# Nanobody variants against a bacterial nuclear transport factor 2 family protein

The target, a bacterial nuclear transport factor 2 family protein: MITFEVSEIIRTKKAQYCRFVDTKQWDGLSRLILPDAKFIFFGVDGGILHEFDSLQTWIELTAATLDGAHTSHRVSNSELTLLSKGQVAAIWAMEDYLLLRAKDGNPAQTMRGYGHYHEIWKQWDSDWFLAKLELTRTILEFKAAARSN

The starting nanobody, numbered sequentially like the target: QVQLVESGGGVVQTGDSLMLSCTVSGHDLRNSAVGWFRQTPRKQREFVAAILWRLGSTIYGNSVKGRFTVSRDNAKNMVYLRMNSLKPEDTAVYFCAVARYDLFEILYEELYDYWGQGTQVTVSS

Modelled complex:
């Protein structure tokens, strides 16, 4: 059984994760995550879209991708399970909304998704860090402005 | 003006290899993704593979993973699709496309703004 104290630390850090992404605070985000963390992103059909074996690679791509975009990431319905001493599994319901502004003559576009984060958090030096993140999606919706002809 | 030109299509036998290429002009690829899609007469368009230009990261559709390889030549603004162990079900028109963003969801055709005219690949039994 996970303690209340550990669960609140991890919930706080996941909330910070979402805020740092949305406000593009990449240094803050990096401090929540182990350097060799693994990231796996799945599509609605259950296939792997992308995976990363390091924090630095994931941050570099994510920062470049979201440059000039506006995002909102929300999590809820947390399920935290102690796997072993210093390791916690976390499942979060998640939703994201991305506004991809008009660029190079192409209209603005939105992406709205729903799914779950599946995570491993590890204790290191009396603090807790994200070690693995998988995103599975159940709904993904795109909308674009009509093109002028 | 952005232009995408595919080449390298043709008729081959089951088990053969083939390489498609795509030349992209008029667009800065540094923060873009270049993808390959294919279309058969019976079905909607299927994602094949993509490369995220800045880091060279690659993504593959489930039906081609392990058999196809996407790569790029930064200097020539070219993308290649090497297709190994070809099967009759790989028969399709193959399209090169460019997305203005290199998002993780690059398998979804909605994110691609520019499309080539396509090149036919036919795999005989």
């Amino acid at each position: 059984m996970i303690t209340f104290e550990v669960s609140e630390i991890i919930r706080t850090k996941k909330a910070q994760y979402c805020r740092f992404v949305d406000t593009k605070q990449w240094d803050g985000l990096s401090r929540l995550i182990l350097p060799d963390a693994k990231f796996i992103f799945f599509g609605v059909d259950g296939g792997i879209l992308h995976e990363f074996d390091s924090l630095q690679t994931w941050i570099e791509l994510t920062a470049a991708t979201l440059d000039g975009a506006h995002t909102s990431h929300r999590v809820s319905n947390s399920e935290l399970t102690l796997l072993s001493k210093g390791q916690v599994a976390a499942i979060w319901a998640m939703e994201d909304y991305l506004l991809l502004r008009a660029k190079d003559g192409n209209p603005a576009q939105t992406m709205r998704g729903y799914g779950h984060y599946h995570e491993i958090w590890k204790q290191w030096d009396s603090d807790w860090f994200l070690a693995k993140l998988e995103l599975t999606r159940t709904i993904l919706e795109f909308k674009a402005a009509a093109r002028s002809n | 003006q952005v232009q995408l030109v595919e080449s390298g299509g043709g008729v081959v036998q089951t088990g053969d290899s083939l390489m498609l290429s795509c030349t992209v002009s008029g667009h800065d690829l540094r923060n873009s993704a270049v993808g390959w899609f294919r279309q058969t007469p019976r079905k909607q368009r299927e994602f094949v593979a993509a490369i995220l230009w800045r880091l060279g990261s690659t993504i593959y559709g489930n039906s081609v993973k392990g058999r196809f390889t996407v790569s790029r030549d930064n200097a020539k603004n070219m993308v290649y699709l090497r297709m190994n162990s070809l099967k009759p079900e790989d028969t399709a028109v193959y399209f090169c496309a460019v997305a203005r963003y290199d998002l993780f969801e690059i398998l979804y055709e909605e994110l691609y703004d520019y499309w080539g005219q396509g090149t036919q690949v036919t795999v005989s039994s």

All structures and outcomes here are computed predictions, not laboratory measurements.

## 1. R100G/Y108N

These CDR3 substitutions reduced predicted binding. R100 had hydrogen-bonded to the backbone of target N106 and P107, while Y108 lay against target L140 and F142. The smaller replacements probably could not do the same, though the variant had no reliable placement to inspect.

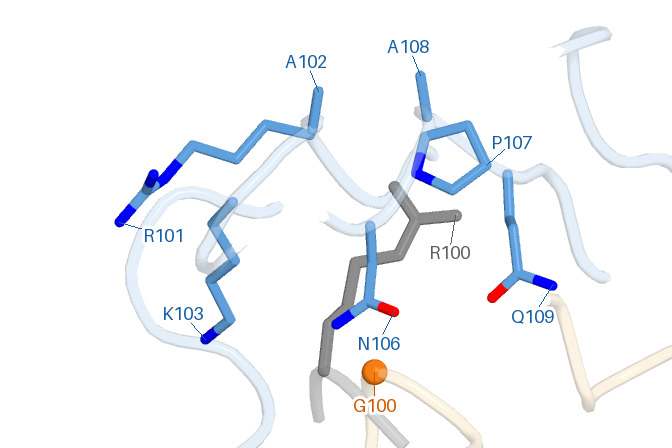
R100G near target N106 and P107, with the old side chain gray, the new one orange and target residues blue. Only one of the repeated predictions is pictured each time, with dashes for its possible hydrogen bonds; some don't hold up in repeat predictions, and the text doesn't count them.

## 2. F104M/L111F

Also in CDR3, F104M/L111F scored below the starting design. F104 had nestled among target F41, F52 and L61, and L111 against target F142. The binding mode became uncertain, so it was unclear why these still hydrophobic side chains fared worse.

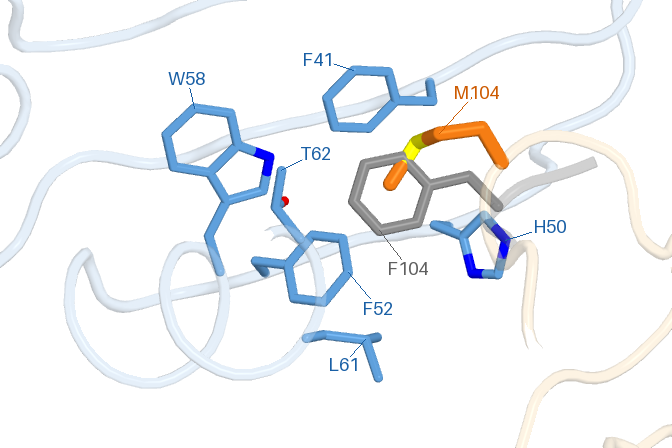
F104M with target F41, F52 and L61.

## 3. L52N/D102H

Changing L52 in CDR2 and D102 in CDR3 improved predicted binding, and this became the best design so far. The nanobody shifted, with position 52 trading target L61 for H50. D102 had offered a backbone hydrogen bond to target T65; H102 bonded to both T65 and H50 and packed against L61. Binder R54 also gained a salt bridge to target E60. An uncharged ring may suit this partly hydrophobic surface better than aspartate, but neither substitution was tested alone.

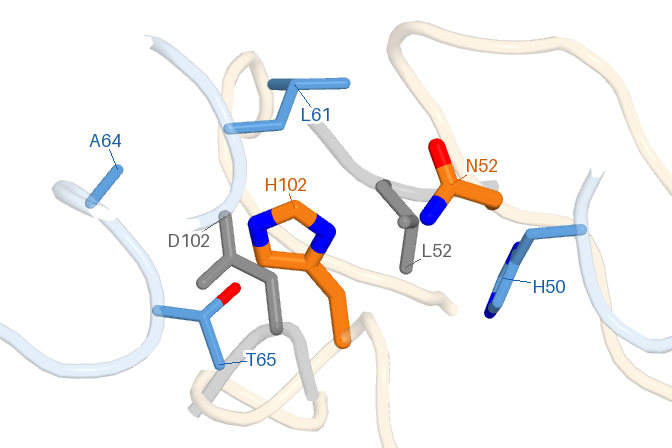
D102H and L52N with target H50, L61 and T65.

## 4. Y101I/L111A

This CDR3 pair was predicted to bind far worse than the best design so far. Y101 had covered target T65 and L100 and hydrogen-bonded to the backbone of target R101. Isoleucine lacks its hydroxyl, and alanine at 111 was probably too short for target F142, but no trustworthy pose emerged.

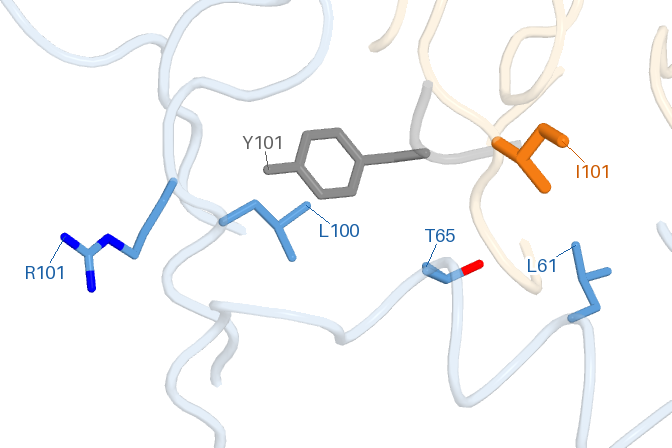
Y101I with target T65, L100 and R101.

## 5. L55I/Y101N

The predicted effect of L55I in CDR2 with Y101N in CDR3 was negative. L55 had spanned target H50, F52 and L61; in a shifted pose, isoleucine kept only F52. N101 merely grazed target T65 and D67, giving up tyrosine's packing and hydrogen bond. Thinner hydrophobic coverage was a plausible cause.

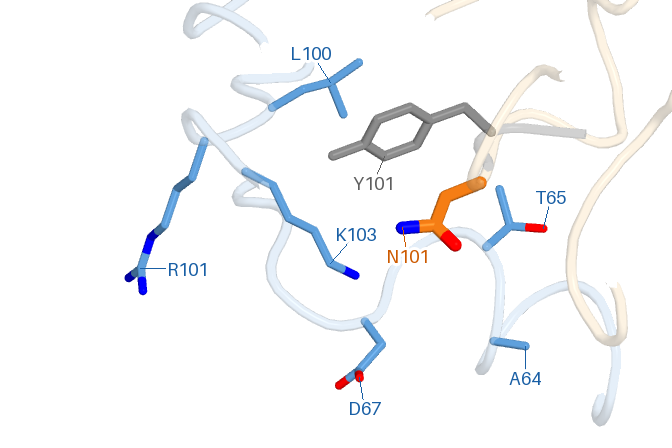
Y101N with target T65, D67, L100 and R101.

## 6. F104L/L111D

Predicted binding was greatly reduced by this CDR3 pair, and the complex could not be modelled with confidence. Since variant 3, F104 had sat among target T65, L66, L98, L100 and M111. Leucine preserved its nonpolar character, whereas aspartate at 111 put a charge where leucine had met target F142, chemically the more suspect change.

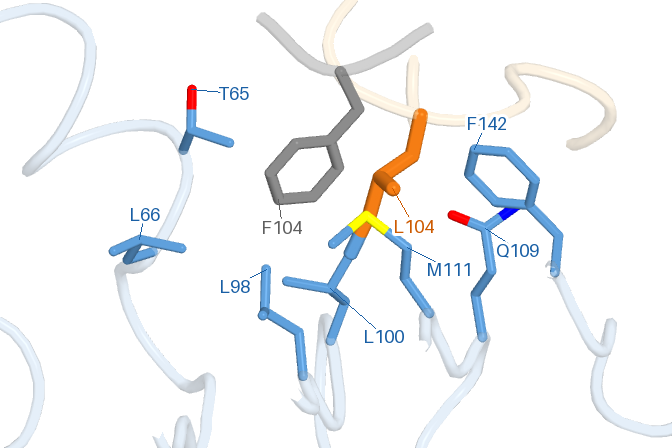
F104L with target T65, L98, L100 and M111.

## 7. S57Q/L103N

S57Q in CDR2 with L103N in CDR3 scored below the best design so far. Q57 reached the backbone of target E51 with a hydrogen bond that serine had not made. N103 kept the backbone bond to target H50 and the contact with T65, but lost leucine's packing on H50, F52 and L61. A polar amide likely suited that greasy patch poorly.

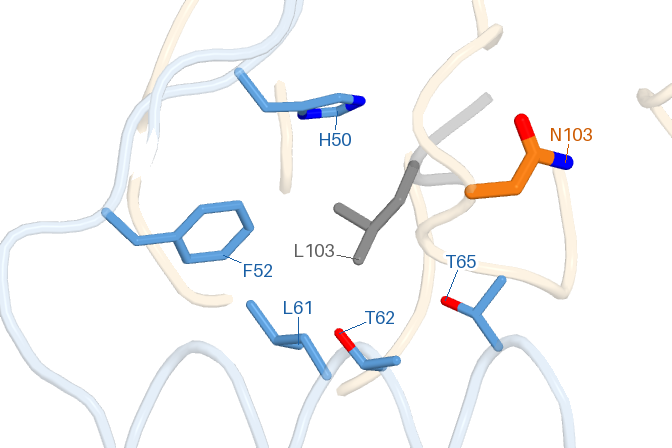
L103N with target H50, F52, L61 and T65.

## 8. L103I/E105T

These CDR3 substitutions left predicted binding essentially unchanged and were not carried forward. The pose moved: I103 kept target H50 and F52 and gained F41, but left L61 and T65. E105 had bonded to the backbone of target V44 and lain along L49 and L140; the shorter threonine met target M111 instead. New contacts, including binder H27 with target N106, may have offset the losses.

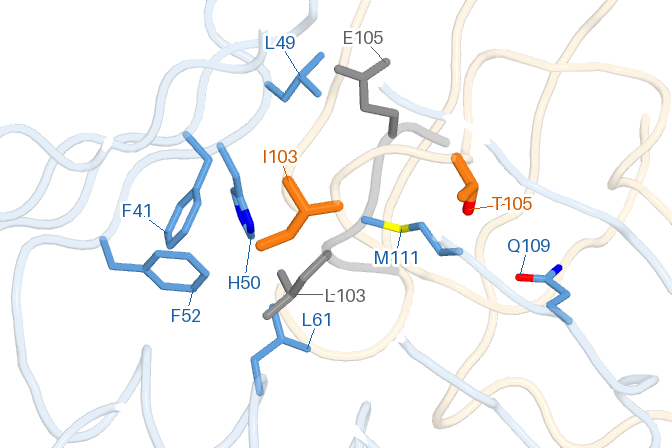
L103I and E105T with target F41, H50, F52 and M111.

## 9. L111N/Y112F

The variant with these adjacent CDR3 changes was predicted to bind much worse. No dependable pose resulted. Y112 had made no persistent target contact, so suspicion fell on the polar replacement for L111 beside target F142, though a role for Y112 in shaping the loop remained possible.

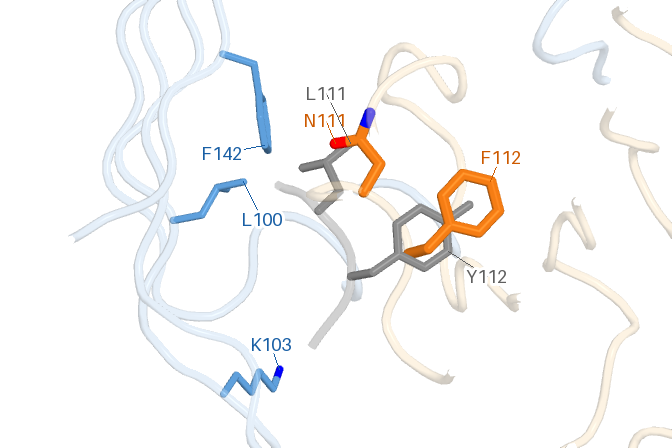
L111N and Y112F with target L100, K103 and F142.

## 10. L55I/R100K

Pairing L55I in CDR2 with R100K in CDR3 reduced predicted binding. The nanobody shifted, I55 exchanged target H50, F52 and L61 for L49, and the salt bridge from binder R54 to target E60 broke. R100 had leaned on target K103, near the like-charged R101; lysine found no steady partner. Both L55I variants moved the pose, suggesting that isoleucine's branching fitted less well here.

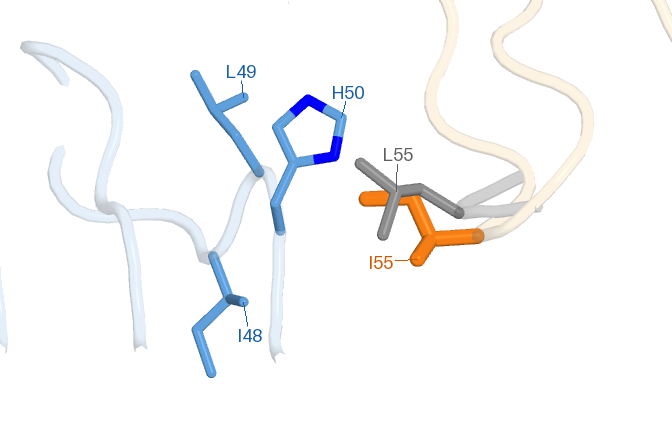
L55I with target I48, L49 and H50, the old binder overlaid on the new pose.

## 11. S57L/Y112L

Predicted binding fell sharply with S57L in CDR2 and Y112L in CDR3, leaving the placement unresolved. S57 had only brushed target L49 and H50, and Y112 had no stable partner, so the contacts did not explain the result.

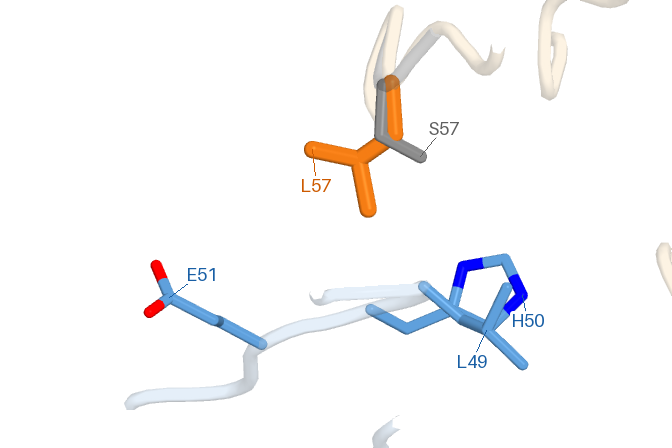
S57L with target L49, H50 and E51, the variant overlaid on the earlier pose.

## 12. Y101V/H102P

This CDR3 pair had a positive predicted effect and became the best design so far. V101 kept target T65 but gave up L100 and the bond to R101. P102 packed on target L61 and T65 without histidine's hydrogen bonds, while binder F104 gained a backbone bond to target H50. Proline may have stiffened the loop in a useful shape, although its contribution could not be separated from valine's.

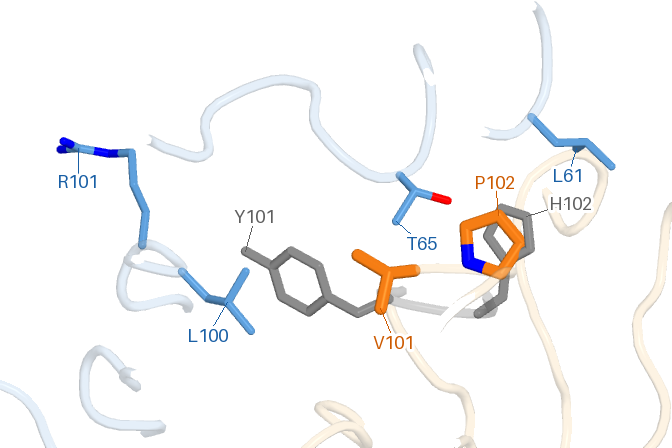
H102P and Y101V with target L61, T65, L100 and R101.

## 13. L55R/L107I

L55R in CDR2 with L107I in CDR3 scored far below the best design so far. R55 still lay on target F52 and L61, and I107 made firmer contact with target L49. However, binder R54 lost its salt bridge to target E60, and binder E105 traded its bond to target V44 for a salt bridge to R137. A charge on the hydrophobic patch, right beside R54, may have been costly.

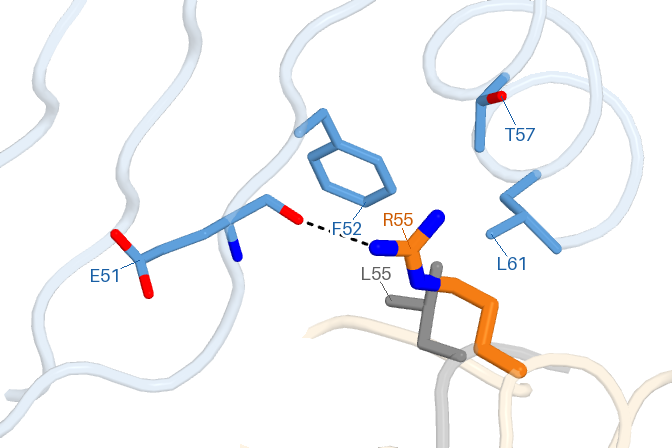
L55R with target F52, T57 and L61.

## 14. I59H/F104L

With I59H in CDR2 and F104L in CDR3, predicted binding improved, giving a new best design so far. H59 rested on target L49, as isoleucine had. L104 kept target T65 and M111 and gained L100, while losing L66, L98 and the backbone bond to H50. In CDR1, R30 gained a salt bridge to target E60, so the benefit may have come from subtle reseating. Leucine's acceptance here pointed toward L111D as the problem in variant 6, though the backgrounds differed.

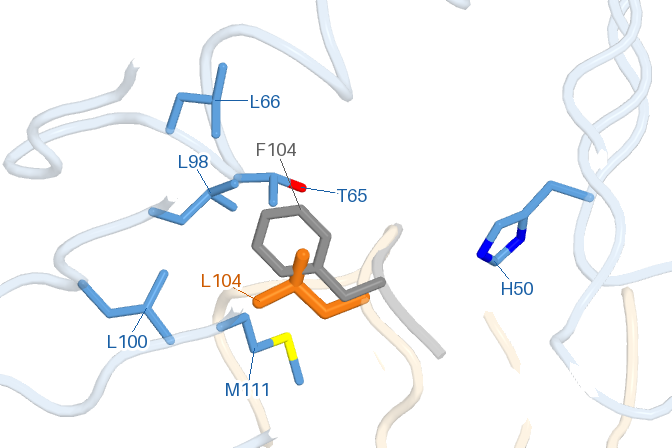
F104L with target T65, L98, L100 and M111.

## 15. V101Y/L103I

These CDR3 changes were predicted to weaken binding. Tyrosine regained target L100, but not its earlier bond to R101. I103 lost target F52 and leucine's backbone bonds to H50 and T65, and binder E110 lost its bond to target K103. Since L103I had been tolerated in variant 8, its cost may have depended on its neighbors.

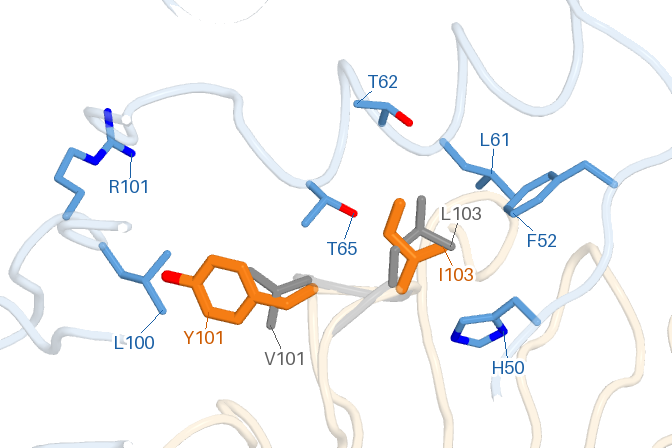
L103I and V101Y with target H50, F52, T65 and L100.

## What the predictions favor

The best design overall was variant 14, carrying L52N/I59H/Y101V/D102P/F104L. It had a confidently modelled interface and was predicted to bind far better than the start.

Its sequence: QVQLVESGGGVVQTGDSLMLSCTVSGHDLRNSAVGWFRQTPRKQREFVAAINWRLGSTHYGNSVKGRFTVSRDNAKNMVYLRMNSLKPEDTAVYFCAVARVPLLEILYEELYDYWGQGTQVTVSS

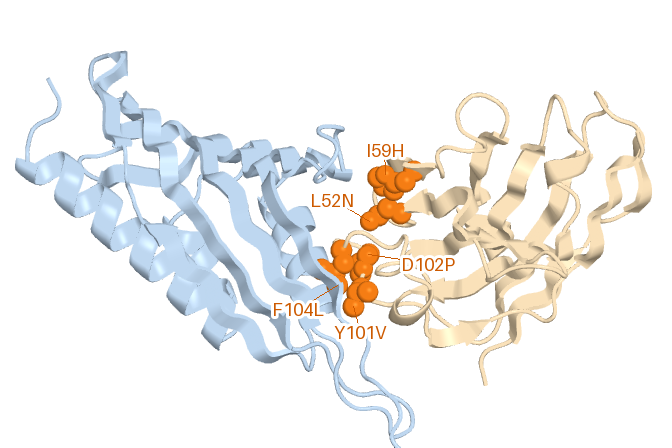
The final complex, with the target pale blue, the binder pale orange and side chains that differ from the start as orange spheres.

The predictions favored hydrophobic coverage of target H50, F52, L61 and T65, with leucines at binder 55 and 103 and compact valine and proline at 101 and 102. Binder L104 covered target L100 and M111, while Y108 and L111 met target F142. Polar contacts framed this core: binder R30 and R54 paired with target E60, D113 with target K103, and E105 with the backbone of target V44.

Changes to avoid, on this evidence, were polar or charged side chains at binder 55, 103 and 111, isoleucine at 55, and replacement of R100 or Y112. Every variant altering L111 lost its well-defined pose. Because substitutions always came in pairs, these preferences remain inferences.